# Shaping a nanobody against ribosomal protein bS6

The target was bS6, a small ribosomal subunit protein from the Patescibacteria group, and the binder was a 116-residue nanobody.

Target sequence: MAKEKWTYRLIFELDPSFKTEDCESVFDGIKFFGKGFGITFDKPESMGTKELAYEINGFNRAGFWVMRFLLDKKKSFDAFNVFLNREKKIIRYLILKI

Starting binder: EVQLVESGGGLVQAGGSLRLSCAASGSTVSDSFVGWYRQAPGKQRVVVASILTESIINYSNSVKGRFTISRDNAKNTVYLQMNSLKPEDTAVYYCWLFTTDSRLYWGQGTQVTVSS

Structure prediction before any mutation:
Amino acid sequence: MAKEKWTYRLIFELDPSFKTEDCESVFDGIKFFGKGFGITFDKPESMGTKELAYEINGFNRAGFWVMRFLLDKKKSFDAFNVFLNREKKIIRYLILKI
Amino acid sequence: EVQLVESGGGLVQAGGSLRLSCAASGSTVSDSFVGWYRQAPGKQRVVVASILTESIINYSNSVKGRFTISRDNAKNTVYLQMNSLKPEDTAVYYCWLFTTDSRLYWGQGTQVTVSS
């Protein structure tokens, strides 16, 4: 049977100097707004601190994080993007369909 | 300190209507994402409705067409108009506010009981 859902990765970049509280604030916002749109995110996983190919908002390095999620094929996450775009602690993010 | 105080809950018969209010202090609702969650006995707190922007308002499928979320920025208050109430809507209703500095605040909740 065809799957009803697609699997995605949310990759996002944070200030590499953030303490746990700052990172958790971002994770909590992602989970809260995701849940509001029927999205359940897996636990955040660190990909470590990496150098950026070019400077973004004064950062040459960033802490890279991944959170996986499932979403119905017909659903949009445009409203969830409103939250992501407003979150000043996120340097950059990318959502990839797997 | 941000505080949210819900009111307007109570006992109502099925098919009836209630209007919930959430008065905010210590922050402004116009600058924030706002919404409502509810928690039925023995269940997890689940989404009801939210306002993210003037044009992005979300409802859970179970309440679409029956409930309307709104806000009055002059009164710094969020509302939930609940029409065509069903026993399944019985729950404690919580408002929430997500500020521009990315902090989430919850109210204490107001009980809504819908009898047959």
């Amino acid at each position: 049977m065809a799957k009803e859902k697609w699997t995605y990765r949310l990759i996002f970049e944070l200030d590499p100097s953030f303490k746990t509280e700052d990172c958790e604030s971002v994770f909590d916002g992602i989970k809260f707004f995701g849940k509001g749109f029927g999205i359940t995110f897996d636990k955040p996983e660190s990909m470590g601190t990496k150098e950026l190919a070019y400077e973004i908002n004064g950062f040459n390095r960033a802490g890279f994080w991944v959170m996986r999620f499932l979403l119905d094929k017909k659903k949009s996450f445009d409203a969830f993007n409103v939250f992501l775009n407003r979150e000043k602690k996120i340097i950059r993010y990318l959502i990839l369909k797997i | 300190e941000v505080q949210l105080v819900e009111s307007g809950g109570g006992l109502v018969q099925a098919g009836g209507s209630l209007r919930l209010s959430c008065a905010a202090s210590g922050s402004t609702v116009s600058d924030s994402f706002v919404g409502w969650y509810r928690q039925a006995p023995g269940k997890q707190r689940v989404v009801v409705a939210s306002i993210l922007t003037e044009s992005i308002i979300n409802y859970s499928n179970s309440v679409k067409g029956r409930f309307t979320i709104s806000r009055d920025n002059a009164k710094n208050t969020v509302y939930l108009q609940m029409n065509s109430l069903k026993p399944e809507d019985t729950a404690v209703y919580y408002c929430w506010l997500f500020t521009t500095d990315s902090r989430l605040y919850w109210g204490q909740g107001t009980q809504v009981t819908v009898s047959s």

Every structure and binding effect here was predicted from computer-generated interfaces, not measured. Numbering runs sequentially along each chain.

The starting design sat against a helical face rich in phenylalanine. Binder Y37, W96, L104 and W106 gathered around target F32, binder F33 and F98 covered target F33 and F83, and binder L52 and N58 met target F37. Each mutant was built on the best design so far, the baseline, and all swaps are in the binder.

## 1. F98L/R103N

In CDR3, F98 lay against target F33 and F83, while R103 had no lasting contact. F98L/R103N probably impairs binding severely. No reliable pose emerged, perhaps because leucine covered less of the aromatic patch.

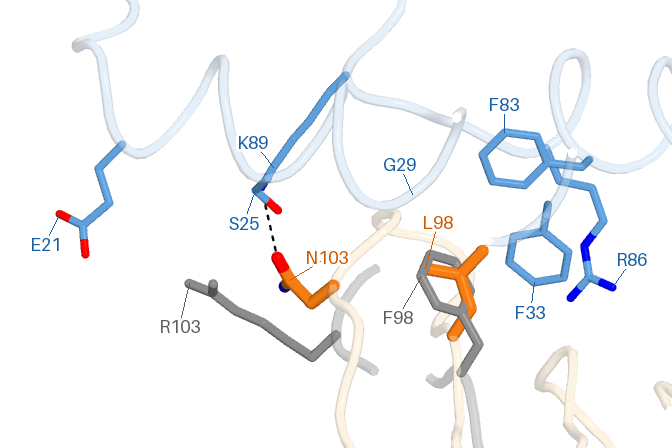
F98L/R103N near target F33, F83 and R86, with old side chains gray, new ones orange and target residues blue. Only one of the repeated predictions is pictured each time, with dashes for its possible hydrogen bonds; only those that persist from model to model count as bonds in the text.

## 2. I56Y/F98Y

I56 in CDR2 touched target A79, and F98 rested on target F33 and F83. Adding I56Y/F98Y should make binding tighter, and this became the baseline. Y56 reached target V82 and hydrogen-bonded to A79's backbone. Y98 kept its aromatic neighbors, touched target G29 and bonded to E87. Both tyrosines plausibly helped by combining packing with a polar anchor.

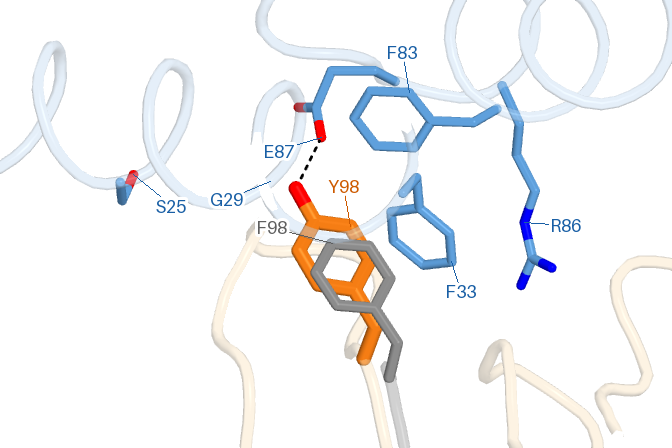
F98Y beside target G29, F33, F83 and E87.

## 3. L52E/R103L

L52 in CDR2 nestled against target F33, F37 and V82, and R103 now formed a salt bridge with target E21. This variant was predicted to bind far less tightly than the baseline, with no dependable pose. Burying a charge and losing the bridge could each have hurt.

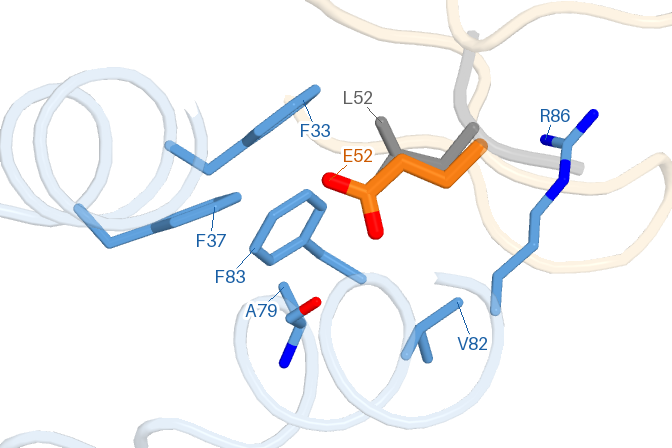
L52E among target F33, F37 and V82.

## 4. F33Q/Y56E

Binder F33, in CDR1, met target F33, F83 and R86, while Y56 covered target A79 and V82. Under F33Q/Y56E, predicted affinity fell sharply. The binder found no convincing placement, likely because polar side chains suited these greasy surfaces poorly.

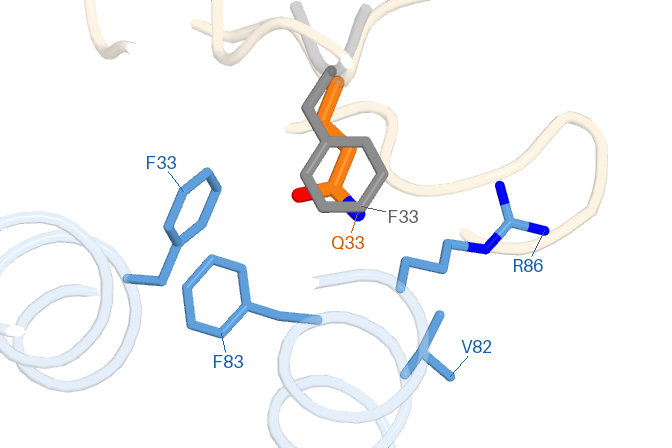
F33Q near target F33, F83 and R86.

## 5. T100R/S102T

In CDR3, T100 had no steady partner, while S102 bonded to target E87 and touched K89. The takeaway for T100R/S102T was that modelled binding deteriorated. R100 sat near target R86 and K88, suggesting charge repulsion, and T102 hydrogen-bonded to target K89 instead of E87.

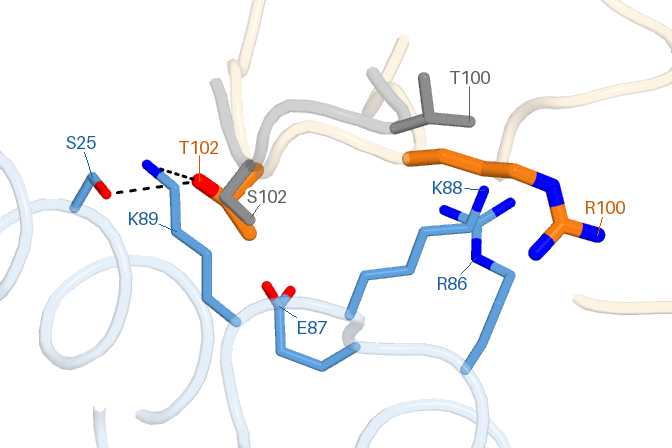
T100R/S102T beside target R86, E87, K88 and K89.

## 6. T53V/Y56H

T53 in CDR2 grazed target V82, and Y56 held target A79 and V82. T53V/Y56H probably makes little difference to binding, so the baseline stayed. V53 settled against target V82 and R86, while H56 lost A79. Gain and loss may have cancelled.

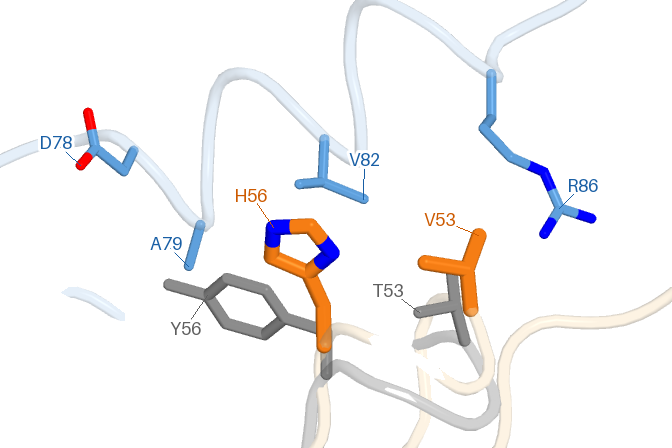
T53V/Y56H near target A79, V82 and R86.

## 7. F33L/L52F

Binder F33 contacted target F33, F83 and R86, and L52 contacted target F33, F37 and V82. Introducing F33L/L52F should weaken binding. Both new residues found hydrophobic partners, but binder W96 and Y98 lost target F33. Moving the ring may have disturbed the surrounding fit.

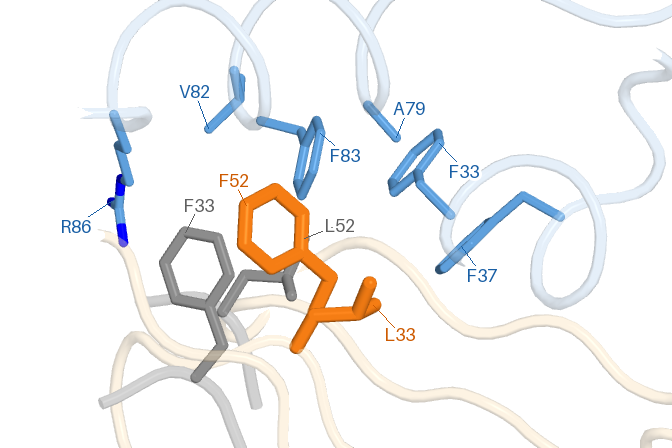
F33L/L52F among target F33, F37, V82 and F83.

## 8. F33Y/S102I

Binder F33 leaned on target F33, F83 and R86, while S102 bonded to target E87. The F33Y/S102I variant was expected to bind less tightly than the baseline. Y33 shifted toward target F32 and F37, bonding to the backbone of target F33, and I102 lost the E87 bond. Either change could have been the cost.

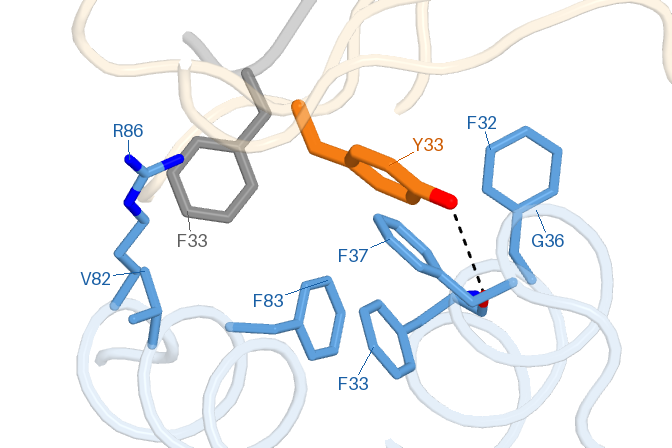
F33Y near target F32, F33, F37 and F83.

## 9. W96Y/T100H/D101S

In CDR3, W96 touched target F32 and F33, T100 had no regular contact, and D101's backbone bonded to target K89. With W96Y/T100H/D101S, computed affinity rose sharply, giving a new baseline.

Y96 kept target F32, and S101 only brushed the target. H100 lay against target F83, R86 and E87, hydrogen-bonded to E87 and paired backbone to backbone with K88. That grip on the target's loop is a plausible explanation, though no swap was tested alone.

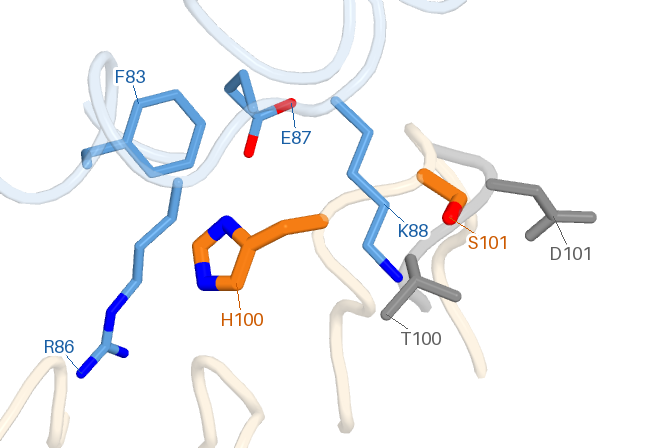
T100H/D101S beside target F83, R86, E87 and K88.

## 10. L52I/H100V

L52 contacted target F37, A79, V82 and F83, while H100 gripped target E87 and K88. The predicted result for L52I/H100V was much poorer binding. I52 lost target A79 and F83, and V100 made no lasting contact, so both anchors appeared to loosen.

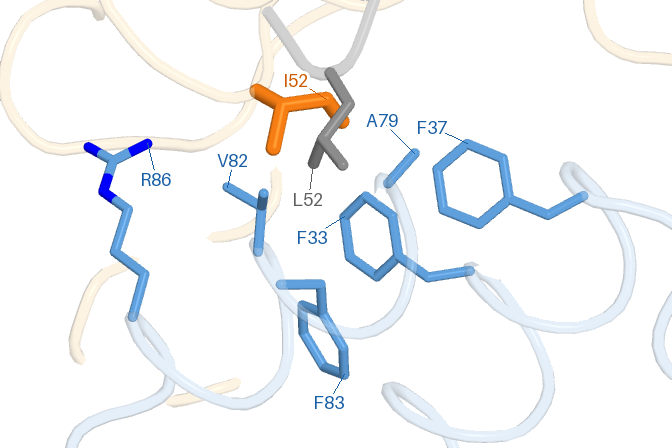
L52I among target F37, A79, V82 and F83.

## 11. Y96I/S102Q

Y96 rested on target F32, and S102 on target S25 and K89. Y96I/S102Q probably impairs binding badly. I96 kept target F32 and Q102 bonded to target R86's backbone, but binder W106 lost F32 and H100 lost its K88 pairing. The damage may have been indirect.

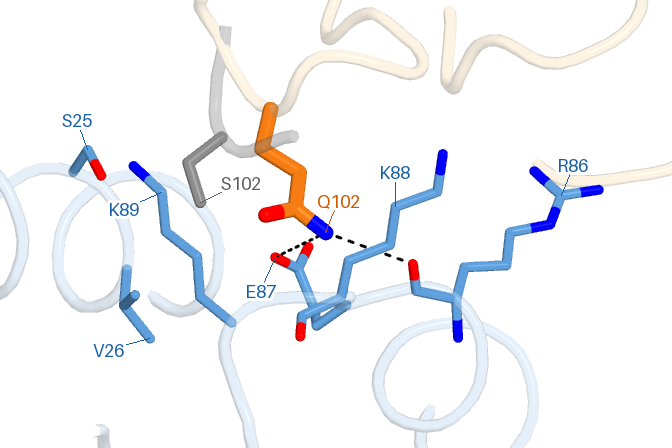
S102Q near target S25, R86, E87 and K89.

## 12. Y98R/H100S

Y98 lay on target G29, F32 and F83 and bonded to E87, while H100 held target E87 and K88. Adding Y98R/H100S should make binding far weaker. No credible pose formed, possibly because charged arginine was a poor substitute for a ring among phenylalanines.

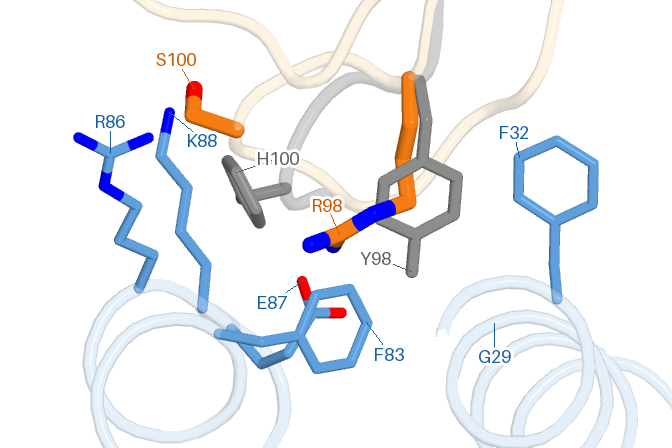
Y98R/H100S laid onto the earlier design's pose, near target F32, F83, E87 and K88.

## 13. Y56N/Y98M

Y56 spanned target F37, D78, A79 and V82, and Y98 combined packing with its bond to target E87. This mutant was modelled to bind less tightly than the baseline. N56 bonded to target D78 but lost V82. M98 kept the hydrophobic contacts but lost target E87, suggesting that packing alone fell short.

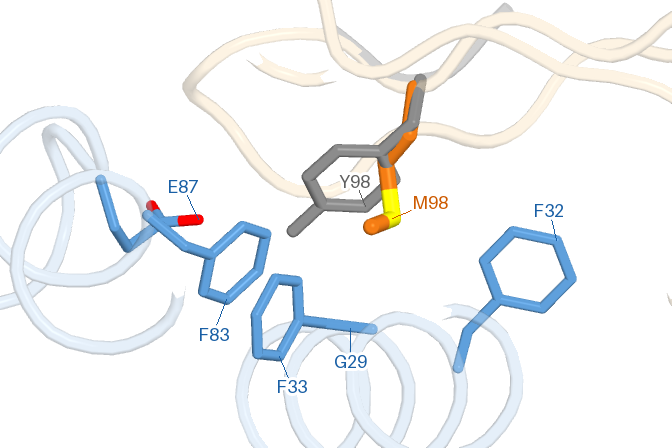
Y98M beside target G29, F32, F83 and E87.

## 14. F33W/N58R

Binder F33 sat among target F32, F33 and F37, while N58 in CDR2 touched target F37 and bonded to G36's backbone. Under F33W/N58R, predicted affinity dropped steeply. There was no trustworthy pose, and both replacements may have been too bulky.

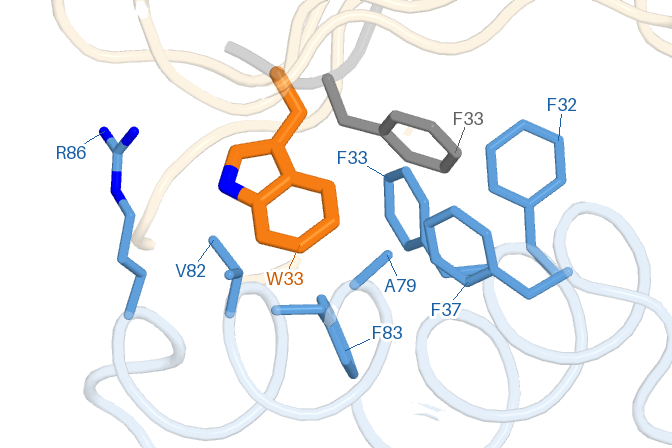
F33W among target F32, F33 and F37.

## 15. F33I/L52F

Binder F33 met target F32, F33 and F37, with L52 alongside on target F37, A79, V82 and F83. For F33I/L52F, the computed verdict was a large loss of binding. I33 gave up target F32 and F37, F52 gave up A79, and Y98 lost its E87 bond. As in mutant 7, relocating the ring seemed to unsettle its neighbors.

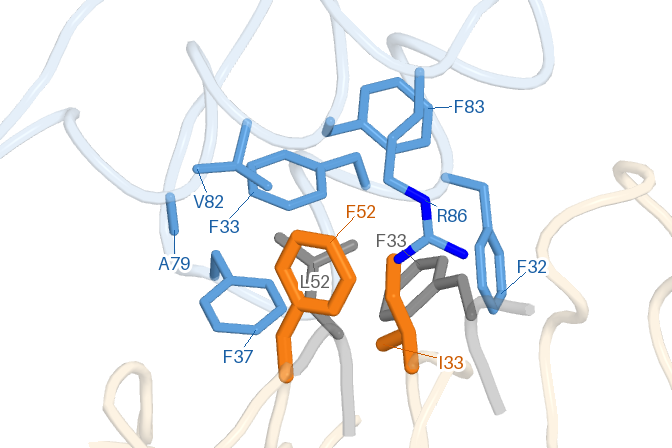
F33I/L52F near target F32, F33, F37 and F83.

## 16. S32Y/F33E/S102Q

S32 in CDR1 skimmed target R86, binder F33 occupied the phenylalanine cluster, and S102 touched target S25 and K89. S32Y/F33E/S102Q probably weakens binding greatly. No reliable pose appeared, and a glutamate in the hydrophobic center was the likeliest cause.

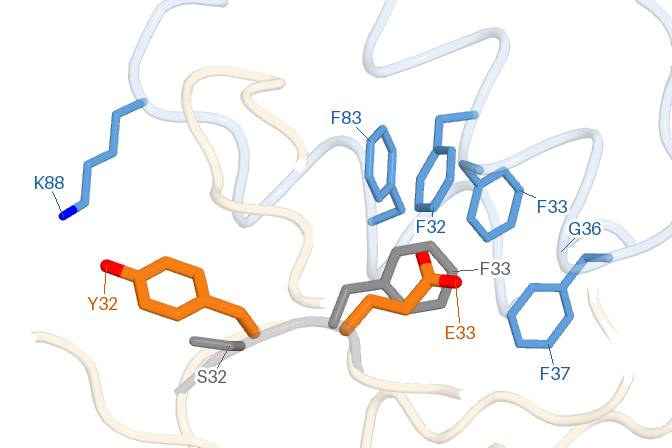
S32Y/F33E laid onto the earlier design's pose, near target F32, F33 and F37.

## 17. T99H/H100S

T99 in CDR3 had no steady contact, while H100 engaged target F83, R86, E87 and K88. Adding T99H/H100S should tighten binding, and it became the baseline. H99 only grazed target E87 and K88, and S100 touched R86 and kept the K88 backbone pairing.

The contacts did not explain the gain. They did suggest that the backbone pairing mattered more than H100's ring, and the result pointed to Y98R as mutant 12's main problem.

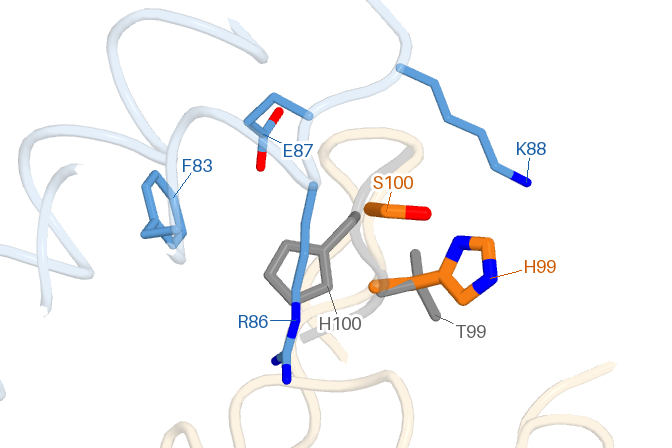
T99H/H100S beside target R86, E87 and K88.

## 18. I57L/S100F

I57 in CDR2 brushed target F37, while S100 touched target R86 and paired with K88. The I57L/S100F variant was predicted to bind far less tightly than the baseline. L57 remained peripheral. F100 lay on target F83, R86 and E87, but the K88 pairing and S102's bond to E87 vanished, as though the ring had displaced the loop.

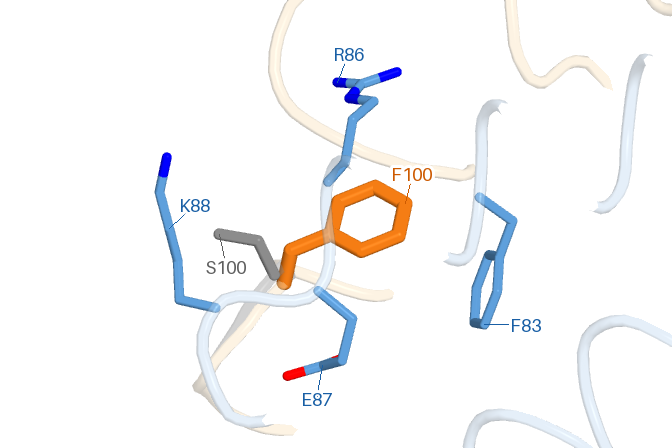
S100F near target F83, R86, E87 and K88.

## The best design

Mutant 17 was the overall best, predicted to bind far better than the start through a confidently modelled interface. It carried I56Y/W96Y/F98Y/T99H/T100S/D101S.

Final binder: EVQLVESGGGLVQAGGSLRLSCAASGSTVSDSFVGWYRQAPGKQRVVVASILTESYINYSNSVKGRFTISRDNAKNTVYLQMNSLKPEDTAVYYCYLYHSSSRLYWGQGTQVTVSS

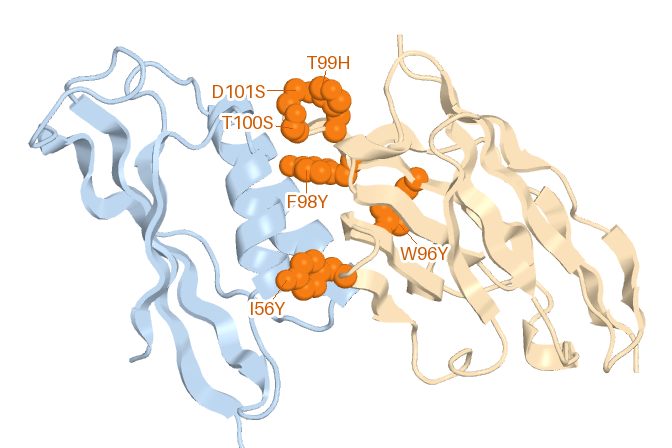
The final complex, with the target pale blue, the binder pale orange and side chains that differ from the start as orange spheres.

## What this target wants

The predictions favored a closely fitted hydrophobic center. Binder F33 and L52 covered the patch formed by target F33, F37, V82 and F83, while binder Y37, Y96, L104 and W106 surrounded target F32. Every mutant altering binder position 33 or 52 fared worse, although each carried other swaps too.

Around that center, they favored tyrosine at binder 56 to cover target A79 and V82, and at 98 to combine aromatic packing with a bond to target E87. Small polar residues suited the edges: binder N58 bonded to target G36, S102 to E87, and S100, alongside H99, paired with K88's backbone.

The models argued against charges in the hydrophobic center, exchanging the ring at binder 33 for one at 52, arginine beside target R86 and K88, and CDR3 swaps that broke the backbone pairing with K88.